The target is the outer membrane lipoprotein Blc from Chlorobiaceae.

Target sequence: MFRKLIRKYFHPTGPETVPEVDVMKYCGTWYEIASIPSKQQRGCASTKAEYTLDAAKGKVMVRNSCKRNGREKSIRATAVPVEGSGNAKLIVTFFRYIKADYWVIGLAEDYSWALVSNPSATRCWVLSRTPYMDDATYRQLLEQLRLKGINTDELVKTVQA

Starting binder sequence: DDEAIEQIAEILNDDDGFDEYMEYLADVLSKEQREELKKAFKELPKEKLSEEKKKILKKFLKSEKLIEAFAYGAALAASPYIGFNFYFDENN

All structures and binding outcomes here are predictions, with no measurements behind them.

Trial 1 changes binder D to S at position 14 and I to S at position 82, and predicted affinity decreases sharply. Both sit in loops. D14 forms salt bridges with target R68 and K73, while I82 nestles among target residues including A49, W125 and L127. Serine supplies neither the charge nor the hydrophobic bulk, and either loss could matter. The variant has no reliable pose, so the start remains the incumbent, the best design so far.

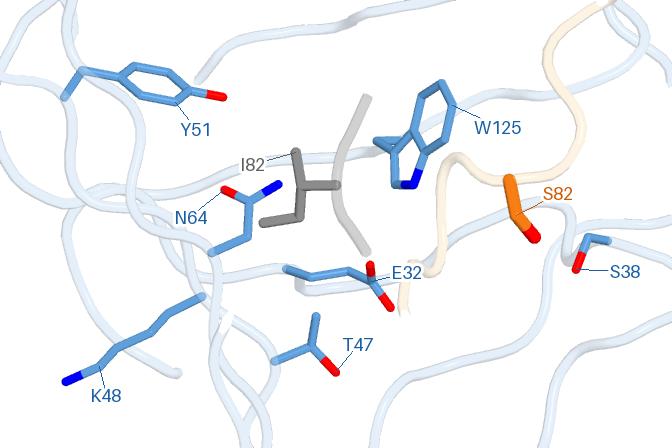
I to S at position 82, overlaid on the earlier pose, with the old side chain gray, the new one orange and target residues including T47, N64 and W125 blue. These views use one predicted model apiece and draw its polar contacts as dashes; the text follows the consensus of the predictions, so the two can differ.

Trial 2 combines D to W at position 14 with Y to H at position 81, and the modelled interaction gets weaker. Tryptophan cannot keep the aspartate's salt bridges, and histidine offers less surface than binder loop residue Y81, which lies against target N64, S65, C66 and I75. Where the new rings settle is uncertain.

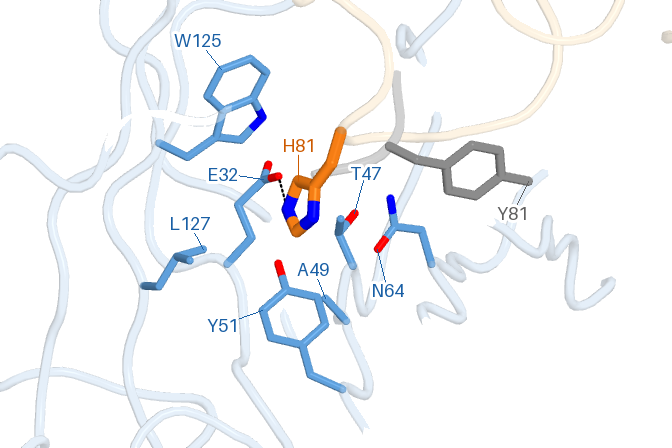
Y to H at position 81, with target Y51, N64 and W125.

In trial 3, E to F at position 20 and Y to N at position 81 are predicted to be very damaging. Binder E20, in helix 2, pairs with target R42. Phenylalanine removes that charge while asparagine gives up the ring at 81, plausibly explaining why no dependable pose emerges.

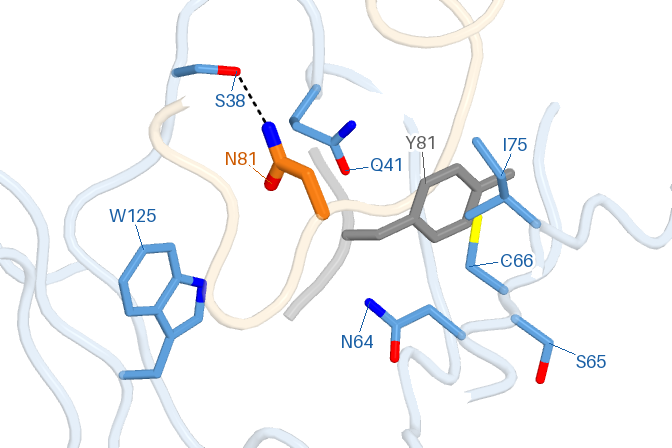
Y to N at position 81, with target N64, C66 and I75.

Trial 4 brings Y to K at position 24, A to M at position 74 and I to L at position 82. Predicted affinity decreases greatly. Binder Y24 only grazes target Q40, but A74, in helix 5, rests against target F95, where methionine may be too large. Leucine's different branching may also fit poorly at 82. With the variant's placement unresolved, these remain guesses.

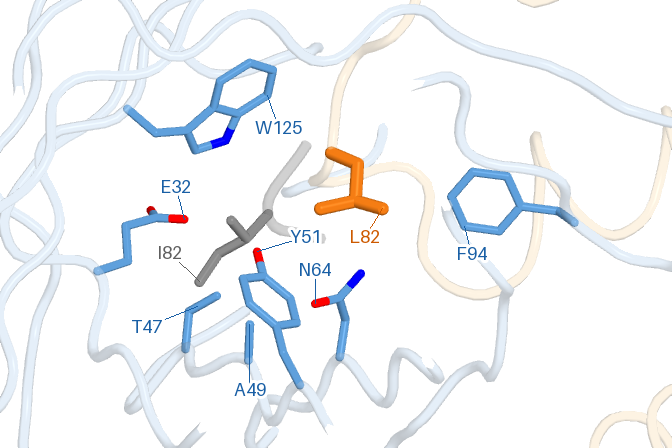
I to L at position 82, with target A49, Y51 and W125.

Trial 5 makes one replacement, N to D at position 85, and the modelled interaction gets much weaker. The binder's loop asparagine hydrogen-bonds to target R123 and lies against it. Aspartate might seem a natural partner for arginine, yet it yields no trustworthy pose. The contacts do not explain this.

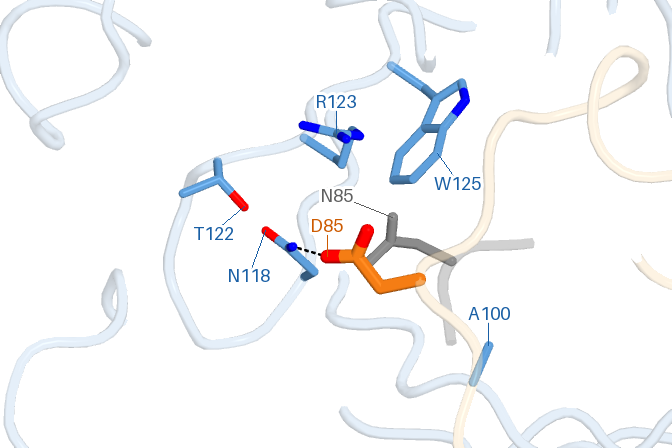
N to D at position 85, with target N118, R123 and W125.

Trial 6 combines Y to A at position 24, Y to Q at position 81 and I to F at position 82, and is predicted to be severely damaging. Glutamine removes the ring beside target C66 and I75, while phenylalanine may crowd the isoleucine's site near target W125. The new contacts cannot be assigned reliably.

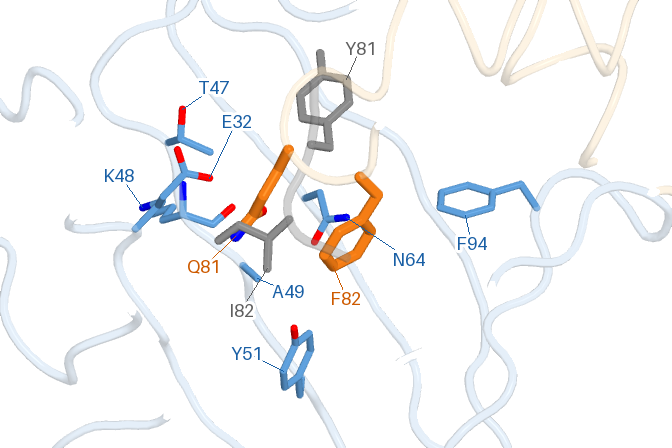
Y to Q at position 81 and I to F at position 82, with target T47, N64 and F94.

With trial 7, E to A at position 68, predicted affinity increases. This helix 5 position only brushes target Y97, before and after. Elsewhere, binder E3 gains a salt bridge to target R76, and binder D14 stops packing against target K73. The benefit may be indirect, perhaps from removing an unhelpful negative charge or from alanine's preference for helices. This variant becomes the incumbent.

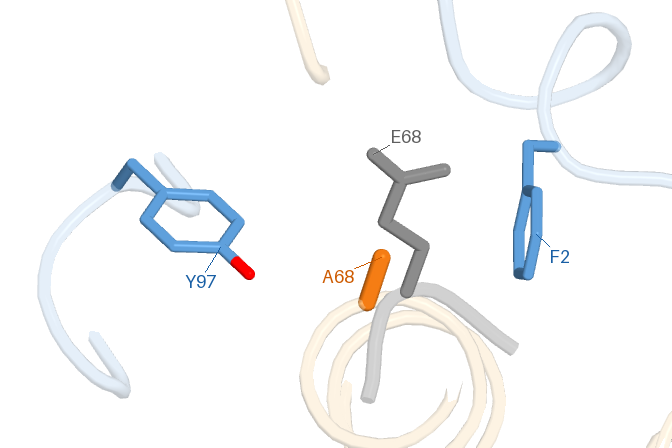
E to A at position 68, with target F2 and Y97.

Trial 8 tries A to Y at position 68 and I to Q at position 82. The modelled interaction gets far weaker, and the pose is uncertain. Glutamine would put a polar amide where isoleucine meets target W125 and L127, although the added bulk near target Y97 could also contribute.

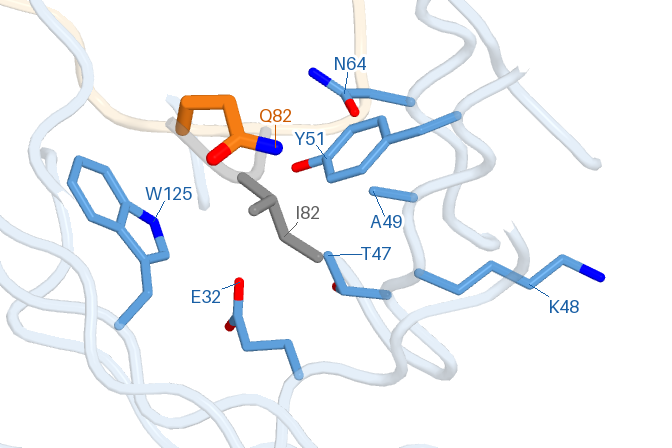
I to Q at position 82, with target T47, A49 and W125.

Trial 9 introduces D to P at position 15, I to Y at position 82 and F to V at position 88, and predicted affinity increases greatly. The binder shifts its pose. Its Y82 lies along target N64, K73, S74 and I75, hydrogen-bonding to the backbone of K73 and S74. Tyrosine offers both a ring and a hydroxyl, which may suit this strand. Binder P15 meets target R71, where aspartate had no steady partner, while V88 loosens the phenylalanine's hold on target Y97 and I98.

In helix 1, binder Q7 and I11 now press on target F95, and binder E10 pairs with target R76, although some earlier polar contacts disappear. No single replacement can take the credit, and all three pass into the new incumbent.

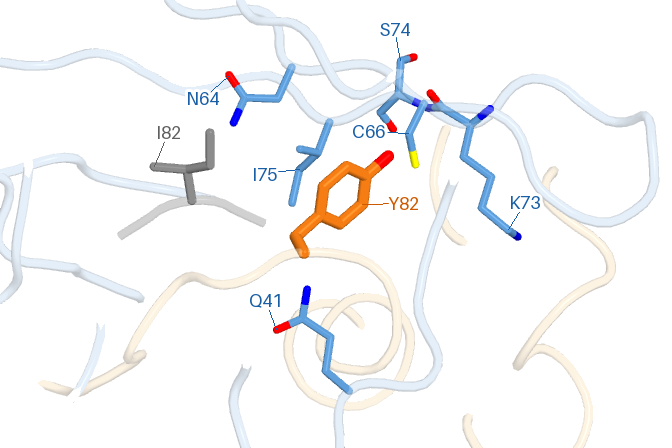
I to Y at position 82, with the old binder overlaid on the new pose and target K73, S74 and I75.

In trial 10, Y to I at position 72 is predicted to be highly damaging. From helix 5, the binder's tyrosine reaches target I6 and I98. The shorter, branched isoleucine probably cannot cover that hydrophobic patch, and no convincing pose results.

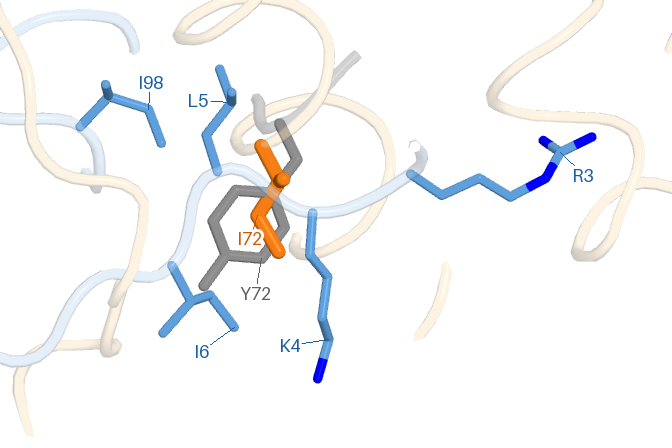
Y to I at position 72, overlaid on the earlier pose, with target L5, I6 and I98.

Trial 11 pairs Q to E at position 7 with Y to W at position 24, and predicted affinity decreases steeply. Binder Q7 touches target R76 and hydrogen-bonds to the backbone of target F95, whereas binder Y24 has no consistent contact. Glutamate's side chain cannot donate a hydrogen bond, which may be the problem, but without a settled pose the bulky tryptophan is also suspect.

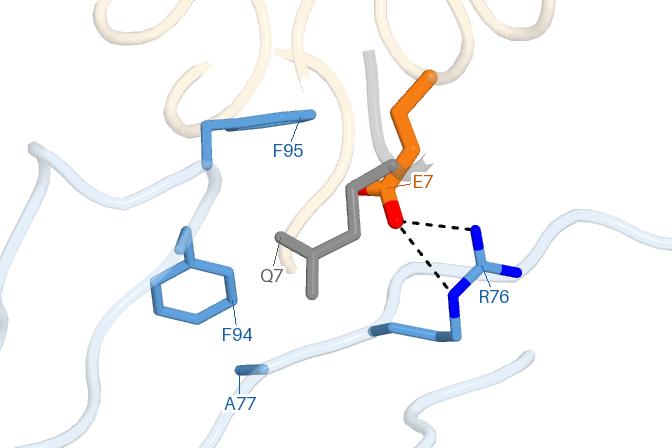
Q to E at position 7, with target R76, F94 and F95.

Trial 12 makes Y to N at position 81, N to D at position 85 and Y to S at position 87. The modelled interaction gets much weaker. In the incumbent, Y81 leans on target R68 and K73, N85 makes only glancing contacts, and loop residue Y87 runs along target K99, A100 and D101. Removing both rings may explain why the variant finds no clear placement.

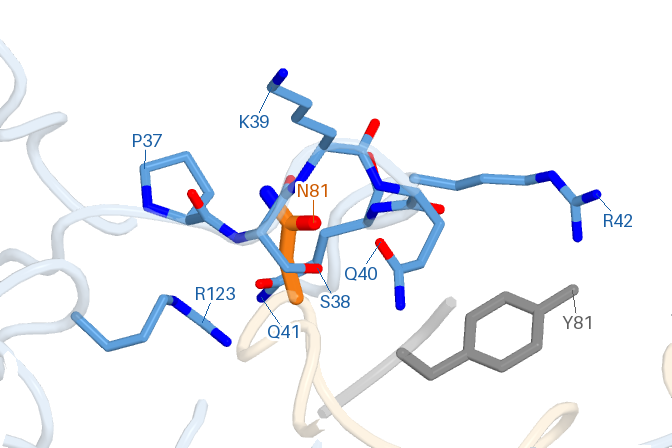
Y to N at position 81, overlaid on the earlier pose, with target Q40, Q41 and R42.

Trial 13, A to K at position 68 with N to D at position 85, is predicted to be advantageous. Lysine keeps the packing against target Y97 that alanine has in this pose, and aspartate now hydrogen-bonds to target N118. Binder Y87 also gains contact with target R7, while binder E20 loses its salt bridge to target R42. The same aspartate fares badly in trial 5, so its effect probably depends on the shifted pose or the accompanying replacements. Both changes join the incumbent.

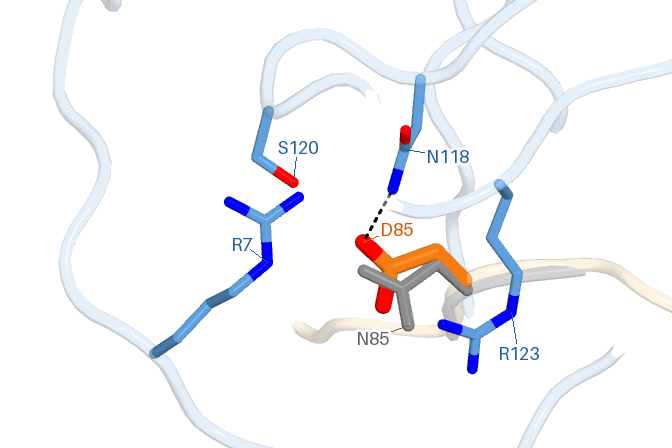
N to D at position 85, with target R7, N118 and R123.

In trial 14, P to S at position 80 and Y to G at position 87 decrease predicted affinity. Serine keeps proline's backbone hydrogen bond with target R42 and adds one to target Q40. Glycine, however, loses the tyrosine's grip on target K99 through D101, and the pose shifts. That loss seems the likelier cause, though it is not isolated.

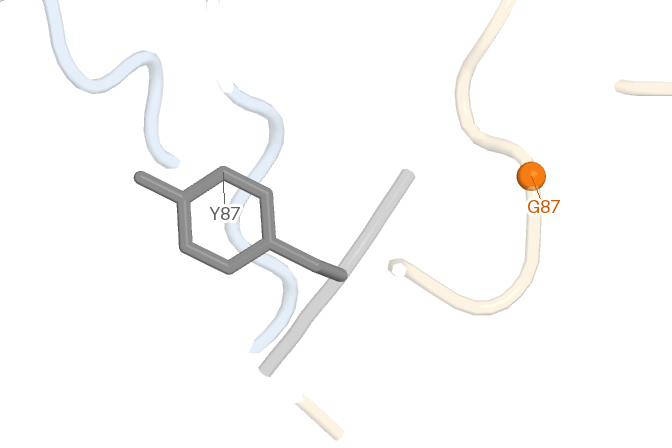
Y to G at position 87, with the old binder overlaid on the new pose and no target residue near enough to draw.

Trial 15 combines D to F at position 85, Y to R at position 87 and N to F at position 92, and the modelled interaction gets far weaker. In an altered pose, binder F85 meets target F94 and W125, and binder F92 moves from target Y97 to I98. But binder R87 only skims the target, and binder F84 loses target F94 and A100. The new hydrophobic contacts apparently cannot compensate.

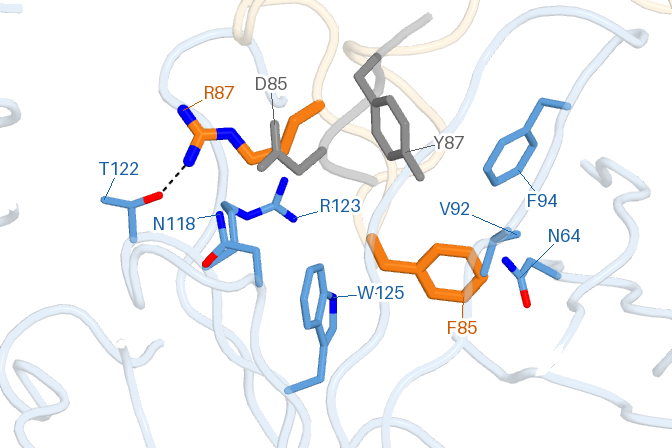
Y to R at position 87 and D to F at position 85, with the old binder overlaid on the new pose and target F94, N118 and W125.

Trial 16 changes only Y to H at position 87, and predicted affinity decreases sharply. Histidine preserves the hydrogen bonds with target K99 and D101 but loses the packing against target R7, A100 and D101. Binder Q7 also loses its hydrogen bond to target F95. This suggests that tyrosine's larger ring matters beyond its hydrogen bonding.

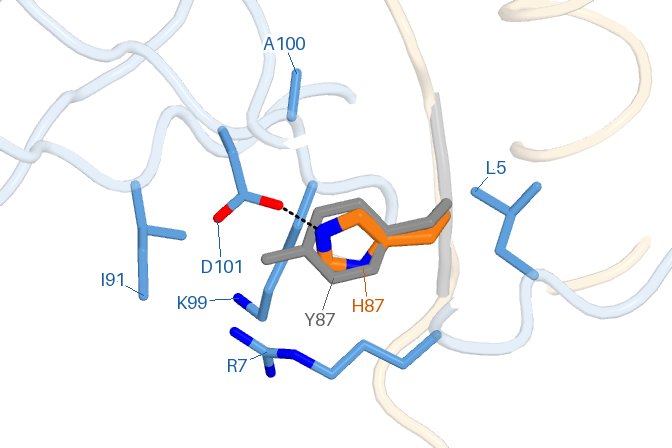
Y to H at position 87, with target R7, K99, A100 and D101.

The best design overall comes from trial 13. It differs from the start at P15, K68, Y82, D85 and V88, and has a confidently modelled interface and much higher predicted affinity.

Final binder sequence: DDEAIEQIAEILNDPDGFDEYMEYLADVLSKEQREELKKAFKELPKEKLSEEKKKILKKFLKSEKLIKAFAYGAALAASPYYGFDFYVDENN

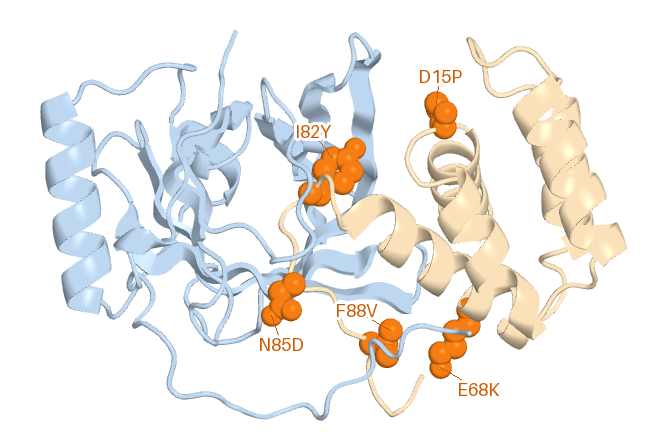
The final complex, with the target pale blue, the binder pale orange and side chains that differ from the start as orange spheres.

The predictions favor a binder whose helices cover target F95, Y97 and I98, using small alanines at 4, 71, 74 and 75, isoleucines at 8 and 11, tyrosine at 72 and a hydrogen-bonding glutamine at 7. They also favor an aromatic binder loop: Y81 and Y82 around target K73, F84 and F86 against target F94, and especially Y87 along target K99 through D101. Acidic binder residues at 10, 14 and 16 complement target R76, K73 and R68, while binder D85 appears to suit only the shifted pose. The modelled results argue against shrinking the tyrosines at 72, 81 and 87, keeping glutamate at 68, or assuming that a nearby opposite charge guarantees a benefit.